Scientist: How does the starting nanobody sit on its target, a phage tail assembly protein from Mycobacteroides chelonae?

The target is: MSNVFTLDSYREEVEREFAPFKLQITEDVTLTLRNLIRIPETKRKKAFSLIEELQDVKASDSRDISDNGDSLDLAAAIGLQLIPLVADNETVANQLVEAIRDDVPLIMKVLEGWMEATQVGEATSSEG

The starting design is: EVQLVESGGGLVQAGGSLRLSCVASGITFAFSRRAWYRQPPGNERDWVATISITGTKYADSVKGRFTVSRDNAKNTLYLQMNSLEPEDTATYYCWDAWRNIWGQGTLVTVSS

Computed backbone of the complex, before any changes:
Amino acid sequence: MSNVFTLDSYREEVEREFAPFKLQITEDVTLTLRNLIRIPETKRKKAFSLIEELQDVKASDSRDISDNGDSLDLAAAIGLQLIPLVADNETVANQLVEAIRDDVPLIMKVLEGWMEATQVGEATSSEG
Amino acid sequence: EVQLVESGGGLVQAGGSLRLSCVASGITFAFSRRAWYRQPPGNERDWVATISITGTKYADSVKGRFTVSRDNAKNTLYLQMNSLEPEDTATYYCWDAWRNIWGQGTLVTVSS
């Protein structure tokens, strides 16, 4: 048999290996947050910068326990900027941001859910 | 809970090589910044190398001799150390920025 492969089968492999995070916002609305590898090139530089900034904030909070609340607020603020950049639908993403912007624990739950899904996609060892 | 465990340290003669491993247990962020630091006897912890989504960076003292890499399938960070010198003697620690956690360290002793 030849080594001819279909583009659709490769798309399915990539989608499986770099799976998105899907968040049901309402019964009828689901927002997809893309794996970082699959975001559009035009958004990639800013998204990577925000990821690095987020990690800078998280790394610095261990020096001052009295500032743990401030560090979490900063991380949440960065996360709110990141959501529209990685989302498949910017309008829906902005609606989510407006709905949760004052609820830091909820923002962090969304961000952590996305991060966990990204780990699965990054684990590129799956043979699919 | 995520924990980091380093291994691969030991006694080696100058000019030799070692590969350190840092295994993470638990669910980690695949794009996390991870780094190696070292603490020479009686000194403060110094940065050695970093691997992140944007690439790798090295302290000037180890460029060309050390290589940091990661295997996300095994949740393992590596440090390949070549052309070792006595001043590389230290306890080596790995660090994960996303969780802001450290391993307990592995001792490397380079004899002249």
């Amino acid at each position: 048999m030849s080594n001819v492969f279909t583009l659709d089968s490769y798309r399915e492999e990539v989608e499986r290996e770099f799976a998105p995070f899907k968040l049901q916002i309402t019964e009828d609305v689901t927002l997809t947050l893309r794996n970082l590898i699959r975001i559009p090139e035009t958004k990639r530089k800013k998204a990577f910068s925000l990821i690095e900034e987020l990690q800078d904030v998280k790394a610095s909070d261990s020096r001052d326990i009295s500032d743990n609340g401030d560090s979490l607020d900063l991380a949440a603020a960065i996360g709110l900027q990141l959501i529209p950049l990685v989302a498949d639908n910017e309008t829906v993403a902005n609606q989510l941001v407006e709905a949760i912007r004052d609820d830091v624990p909820l923002i962090m739950k969304v961000l952590e859910g996305w991060m966990e899904a990204t780990q699965v996609g990054e684990a590129t060892s799956s043979e699919g | 809970e995520v924990q980091l465990v380093e291994s691969g340290g030991g006694l080696v003669q100058a000019g030799g090589s070692l590969r350190l491993s840092c295994v993470a247990s638990g669910i980690t962020f695949a794009f996390s910044r991870r780094a190696w630091y070292r603490q020479p006897p009686g000194n403060e912890r110094d940065w050695v190398a970093t691997i992140s989504i944007t690439g790798t960076k090295y302290a000037d003292s180890v460029k060309g001799r050390f290589t940091v890499s990661r295997d996300n399938a095994k949740n393992t960070l590596y440090l390949q150390m070549n052309s070792l010198e006595p001043e590389d003697t230290a306890t080596y620690y790995c660090w994960d920025a996303w969780r802001n956690i450290w391993g307990q360290g592995t001792l490397v002793t380079v004899s002249s």

Colleague: Mostly against two helical stretches. In CDR1, Phe29 rests on target Ile51 and Met115, Phe31 reaches target Leu36, and Arg33 pairs with target Glu52 and Asp56. CDR2 puts Ile53 on target Phe48, while CDR3 lays Trp98 across target Leu54, Lys58 and Met115. Numbering runs sequentially along each chain, without an antibody scheme. All structures and binding effects here are computed rather than measured, and may be mistaken.

Scientist: The first round is T28V/F29V/A30V/W98L. Besides changing Phe29 and Trp98, it replaces two residues that contact target Gln119. What happens?

Colleague: Predicted affinity is far lower, and no reliable pose emerges. Shrinking both aromatics on target Met115 probably gives up too much buried surface, though the four edits can't be separated.

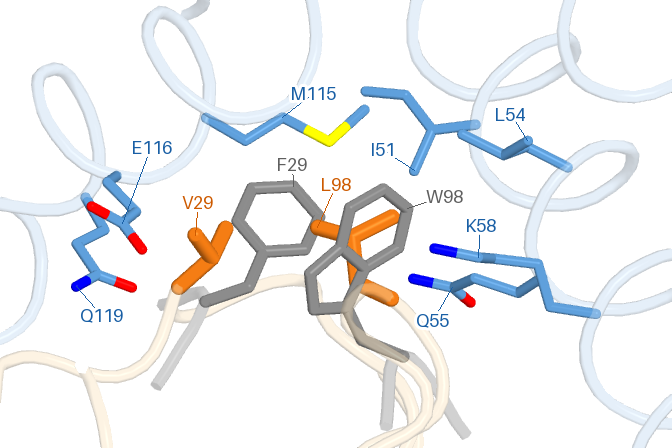
W98L and F29V near target Ile51, Leu54 and Met115, with old side chains gray, new ones orange and target residues blue. The close-ups each come from a single predicted structure, whose polar contacts are dashed; the text goes by what most predictions agree on, which may be fewer bonds.

Scientist: What about F31L/S32K/I53G/A97P? Phe31 touches target Leu36, Ile37 and Thr118, and Ile53 touches target Phe48 and Glu52. Ala97 meets target Gln55, which Ser32 just grazes.

Colleague: That is expected to hurt badly, leaving the binder's placement uncertain. Glycine removes a hydrophobic contact and proline may distort CDR3, so there are several suspects.

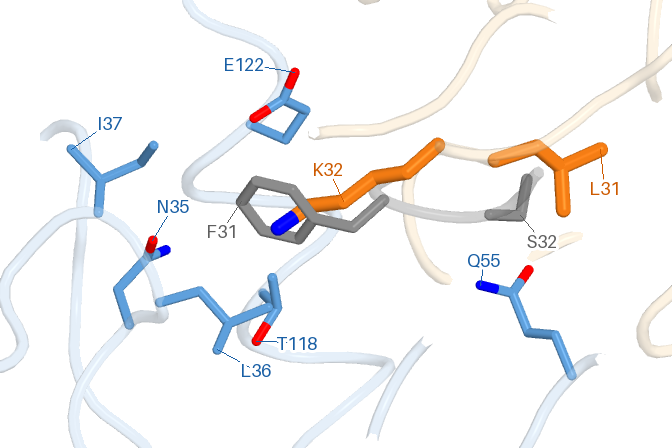
F31L and S32K overlaid on the earlier pose, near target Leu36, Ile37 and Gln55.

Scientist: And I27V/F29Y/F31N/S32A? It changes both CDR1 phenylalanines, Ser32, and Ile27, which leans on target Gln119.

Colleague: It is predicted to be very harmful, with no dependable pose. Adding polar groups against a largely hydrophobic patch could be the cost. The starting design remains the incumbent.

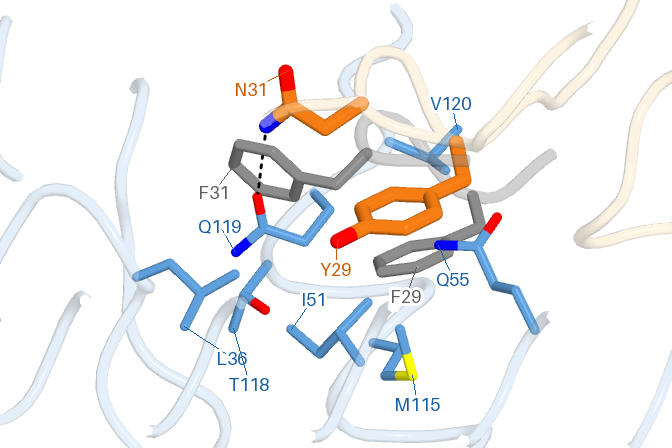
F29Y and F31N near target Leu36, Ile51 and Met115.

Scientist: Next is R33K. Arg33 forms salt bridges with target Glu52 and Asp56, hydrogen-bonds to that glutamate's backbone, and lies against target Gln55.

Colleague: This is expected to help, and it becomes the incumbent. Lys33 keeps both salt bridges and the hydrogen bond from its own backbone to target Gln55. Phe29 gains contact with target Leu36 and Gln55, and Ile27 with target Glu116. The slimmer cation may let CDR1 settle more closely.

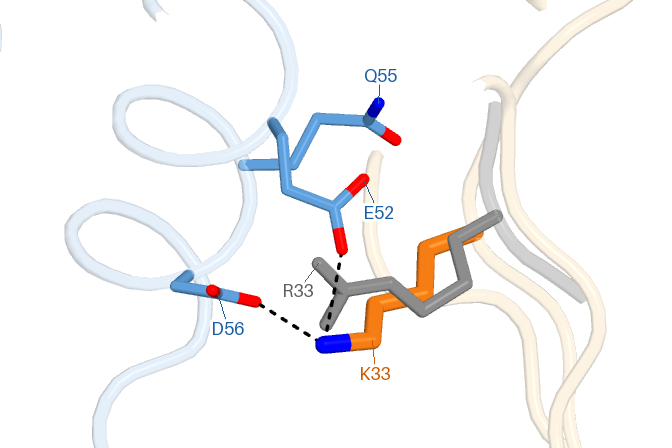
R33K beside target Glu52, Gln55 and Asp56.

Scientist: With Lys33 in place, how does F29S/S32F/A97Q/R99Y fare? Phe29 now touches target Leu36, Ile51, Gln55, Met115 and Thr118, and Arg99 pairs with target Glu116. Ser32 and Ala97 hardly reach the target.

Colleague: Predicted affinity is much lower, and the pose is unresolved. Losing a well-packed ring and a salt bridge while adding bulk elsewhere could account for it.

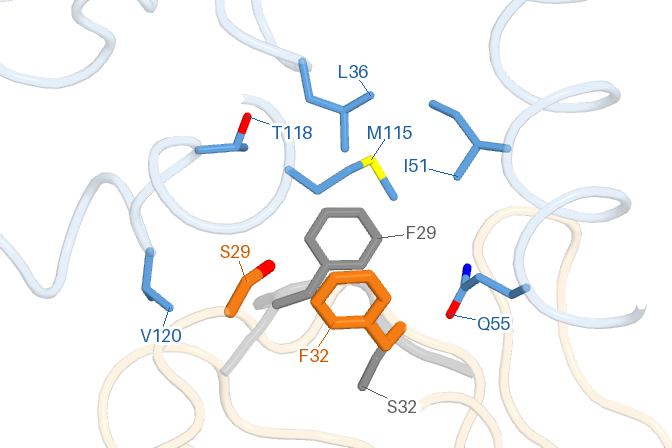
F29S and S32F overlaid on the earlier pose, near target Ile51, Gln55 and Met115.

Scientist: What does F29T do alone, replacing that same ring?

Colleague: It is predicted to be harmful. The binder shifts, and Thr29 retains only the contact with target Met115. Threonine seems too small to cover the vacated patch.

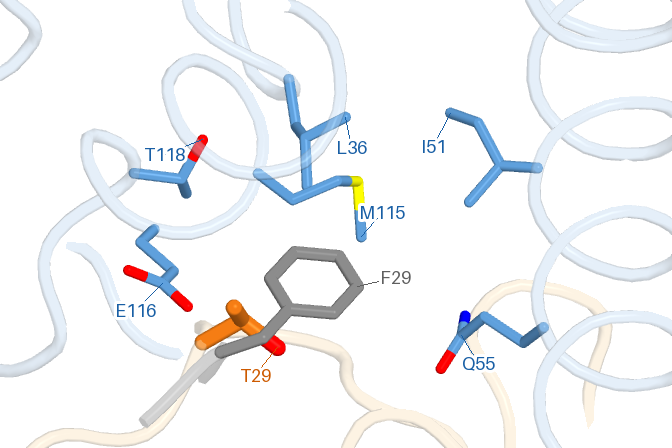
F29T near target Leu36, Ile51 and Met115.

Scientist: Then comes T28K/F29T/A30Q/F31I. Besides Phe29, it changes Phe31, on target Leu36 and Ile37; Thr28, which skims target Glu116; and Ala30, which skims target Thr118 and Val120.

Colleague: Predicted affinity is higher, so all four edits join the incumbent. In a shifted pose, Ile31 nestles among target Leu36, Ile51, Trp114, Met115 and Thr118, and its backbone bonds to target Gln55. Gln30 lies on target Gln119 and hydrogen-bonds to the backbone of target Val120 and Gly121. Thr29 touches target Met115, while Lys28 stays peripheral. Ile31 appears to take over much of Phe29's job, which could explain why an edit that is costly alone works in this company. No single edit can claim the gain, though.

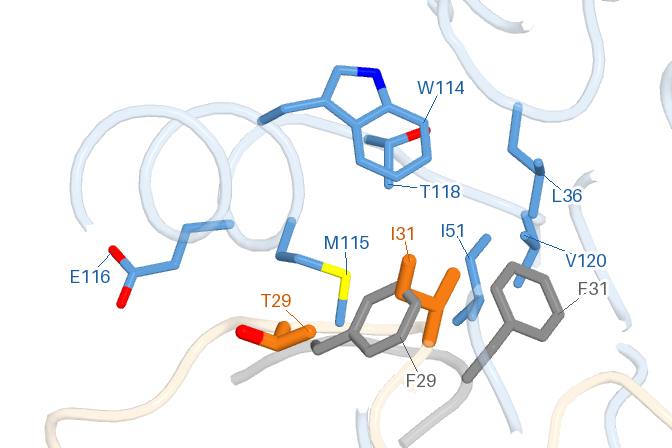
F31I and F29T near target Leu36, Ile51, Trp114 and Met115.

Scientist: How about I51V/A97S/W98V/R99Y? The binder's Ile51 touches target Ser125, and Ala97 is marginal. Trp98 spans target Leu54, Gln55, Lys58, Leu111, Glu112 and Met115, and Arg99 pairs with target Glu112 and Glu116.

Colleague: The set is expected to hurt severely, and it yields no trustworthy pose. Valine probably can't bridge the two helices as tryptophan does, and tyrosine offers the glutamates no positive charge.

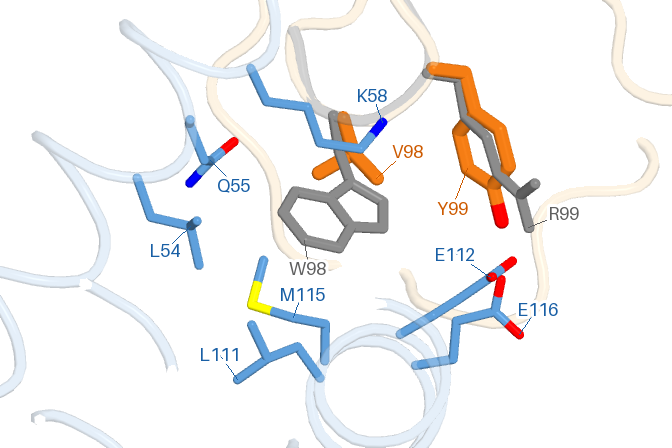
W98V and R99Y overlaid on the earlier pose, near target Leu54, Glu112, Met115 and Glu116.

Scientist: The binder's Ser52 hydrogen-bonds to the target's Glu52. What does S52A do?

Colleague: It is predicted to be harmless but brings no gain, so serine stays. Ala52 only brushes the glutamate. The hydrogen bond may be worth little because water can replace it.

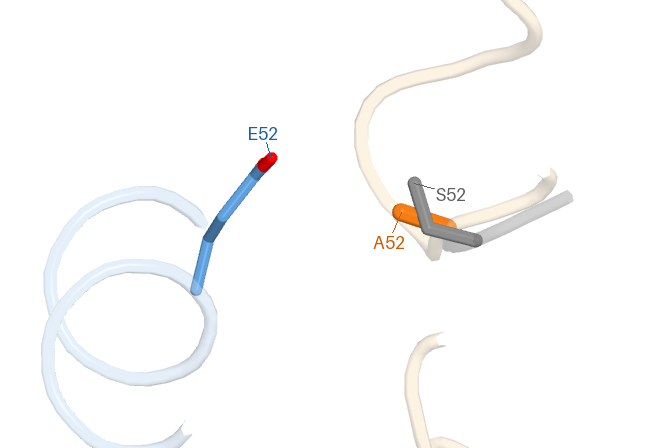
S52A beside target Glu52.

Scientist: And K33F, where Lys33 pairs with target Glu52 and Asp56?

Colleague: Predicted affinity is far lower, with no convincing placement. A neutral ring can't form either salt bridge, and it probably shields those acids from water without compensating them.

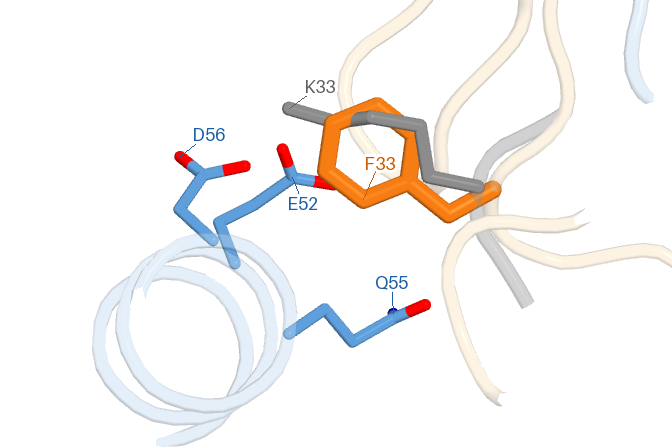
K33F overlaid on the earlier pose, beside target Glu52, Gln55 and Asp56.

Scientist: Take Q30A/I31F/A97G/R99G. Gln30 holds the target's loop from Gln119 to Gly121, Ile31 fills the patch around target Leu36, Ala97 makes little contact, and Arg99 pairs with two target glutamates.

Colleague: Together they are predicted to be very harmful, and the pose becomes uncertain. Phe31 returns without its former partner Phe29, while the glutamine and arginine side chains are lost. Two glycines may also loosen CDR3.

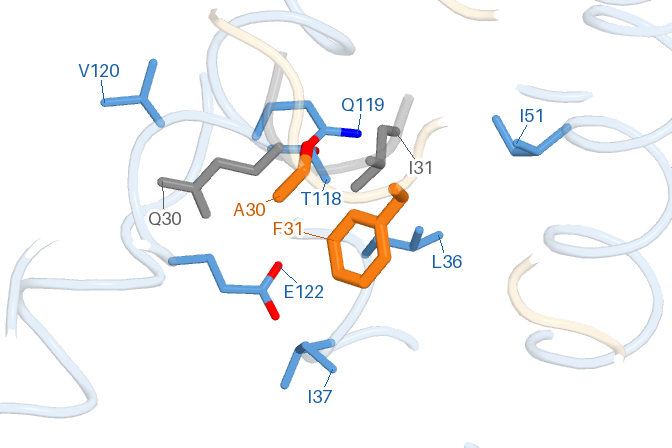
I31F and Q30A near target Leu36, Thr118, Gln119 and Val120.

Scientist: What of K28R/Q30Y/I31A/I53V? Along with Gln30 and Ile31, it changes Lys28, grazing target Glu116, and Ile53, resting on target Leu36, Phe48 and Ile51.

Colleague: That is expected to hurt. The binder moves, Arg28 pairs with target Glu122, and Tyr30 lies on target Leu36, Thr118 and Val120. However, Gln30's hydrogen bonds are gone, Ala31 misses target Ile51, Trp114 and Thr118, and Val53 misses target Leu36. The new contacts apparently don't repay those losses.

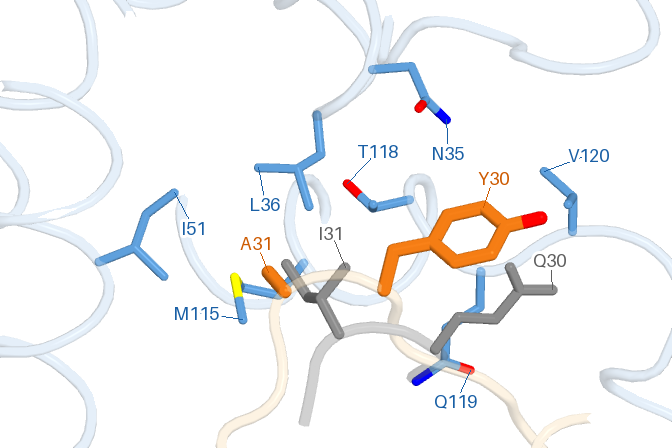
I31A and Q30Y near target Leu36, Met115, Thr118 and Val120.

Scientist: W98H changes only the tryptophan lying between target Leu54 and Met115. How does it fare?

Colleague: Much lower affinity is predicted, with no settled pose. Histidine is aromatic but smaller and more polar, which suggests that this site depends on tryptophan's broad hydrophobic face.

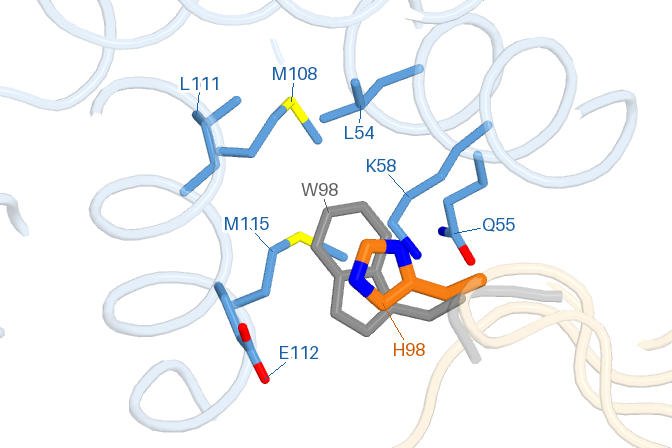
W98H overlaid on the earlier pose, near target Leu54, Lys58, Leu111 and Met115.

Scientist: What about K33R, at the lysine bridging target Glu52 and Asp56?

Colleague: The reversal is predicted to be harmful. Arg33 makes both salt bridges and adds contacts, but Ser52 loses its hydrogen bond to target Glu52, and Asn100 loses one to target Ala59. The larger group may disturb the surrounding fit. Lysine is now favored over arginine in two backgrounds.

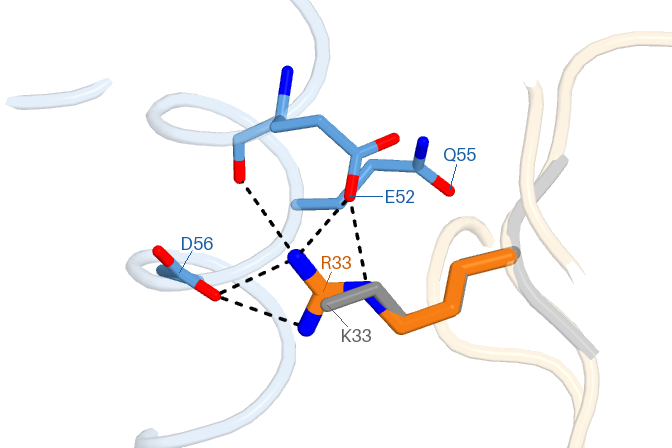
K33R beside target Glu52, Gln55 and Asp56.

Scientist: Next is T29I/Q30V/I53K/T54V. Thr29 touches target Met115, Gln30 bonds to the target's loop, and Ile53 and Thr54 share target Phe48, with Thr54 also meeting target Glu52.

Colleague: This round is expected to hurt greatly. Ile29 and Val54 keep their predecessors' contacts, and Lys53 finds target Glu122 but leaves target Leu36 and Ile51. Val30 lacks glutamine's side-chain bonds, and in the shifted pose Ile31 loses target Gln55, Trp114 and Thr118. Again, a new salt bridge seems a poor trade for central packing.

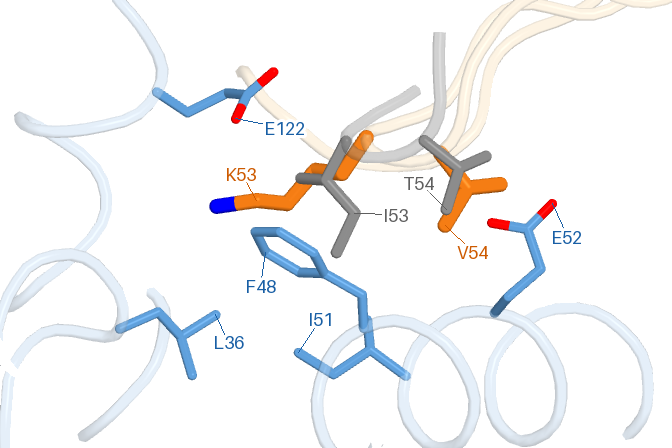
I53K and T54V near target Phe48, Glu52 and Glu122.

Scientist: The binder's Thr56 sits against target Ser126. What follows from T56Y?

Colleague: Predicted affinity is essentially unchanged, and the incumbent keeps threonine. Tyr56 makes no lasting contact, so this spot near the target's chain end probably contributes little.

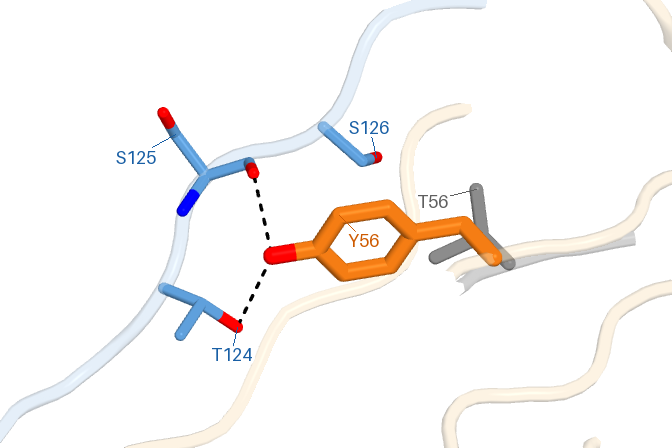
T56Y near target Thr124, Ser125 and Ser126.

Scientist: And T54I, where the threonine meets target Phe48 and Glu52?

Colleague: It is predicted to be helpful and is carried forward. Ile54 touches the same residues, while framework Asn72 gains contact with target Gly121. A larger, nonpolar side chain plausibly suits the phenyl ring and the glutamate's carbon stem better.

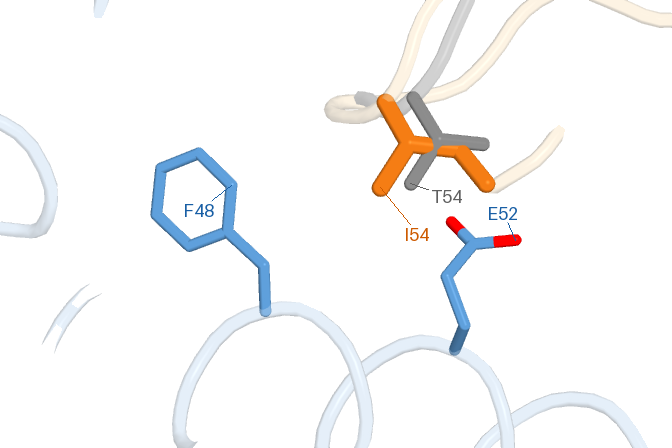
T54I beside target Phe48 and Glu52.

Scientist: How about N100G? Asn100 rests on target Ala59 and hydrogen-bonds to its backbone.

Colleague: Predicted affinity is lower. Gly100 has no stable contact, and Ile54 slips off target Phe48. Asparagine may anchor this edge and so steady the wider interface.

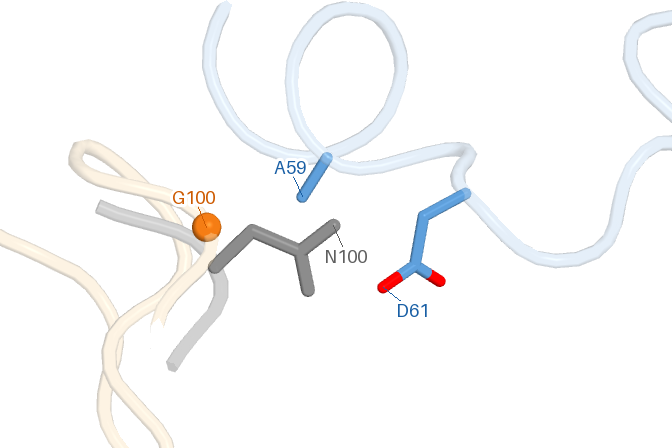
N100G near target Ala59 and Asp61.

Scientist: What does S52H do, at the serine that bonds to target Glu52?

Colleague: It is expected to hurt badly, with no credible pose. Since alanine is tolerated here, crowding by the ring is a likelier cause than the missing hydroxyl.

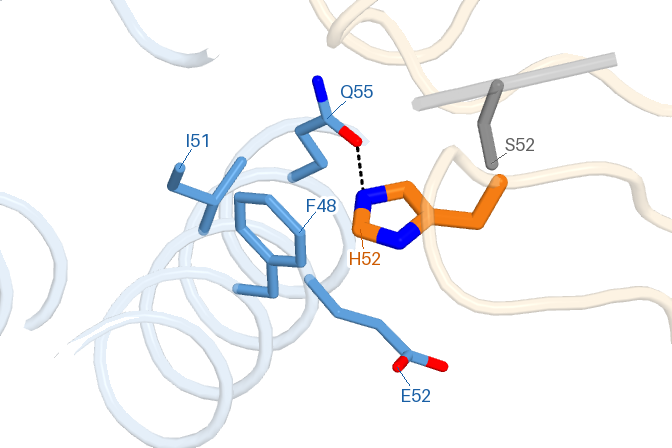
S52H near target Phe48, Ile51, Glu52 and Gln55.

Scientist: Which design comes out best overall?

Colleague: The incumbent carrying T28K/F29T/A30Q/F31I/R33K/T54I. Its predicted affinity is far higher than the starting design's, and its interface is modelled with confidence.

Its sequence is: EVQLVESGGGLVQAGGSLRLSCVASGIKTQISKRAWYRQPPGNERDWVATISIIGTKYADSVKGRFTVSRDNAKNTLYLQMNSLEPEDTATYYCWDAWRNIWGQGTLVTVSS

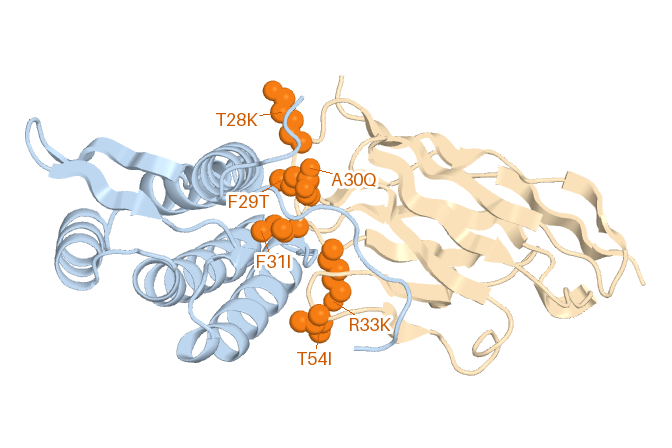
The whole final complex, with the target pale blue, the binder pale orange and side chains that differ from the start as orange spheres.

Scientist: So what does this target want from a binder?

Colleague: The predictions favor a hydrophobic center with matching charges around it. Single edits make the clearest case for Trp98, spanning the helices at target Leu54 and Met115, and for Lys33, facing target Glu52 and Asp56. The patch formed by target Leu36, Ile51 and Met115 wants nonpolar cover, either from Phe29 or, in the preferred CDR1 combination, from Ile31. Ile53 and Ile54 extend that cover to target Phe48.

Around the rim, they favor Asn100 bonding to the backbone of target Ala59. Gln30 along the target's loop and Arg99 against target Glu112 and Glu116 also look useful, though that evidence comes from grouped edits. Binder position 52 is best kept small, while position 56 appears tolerant. The things to avoid are shrinking Trp98, putting a neutral ring at binder position 33, crowding binder position 52, and trading central packing for a salt bridge to target Glu122.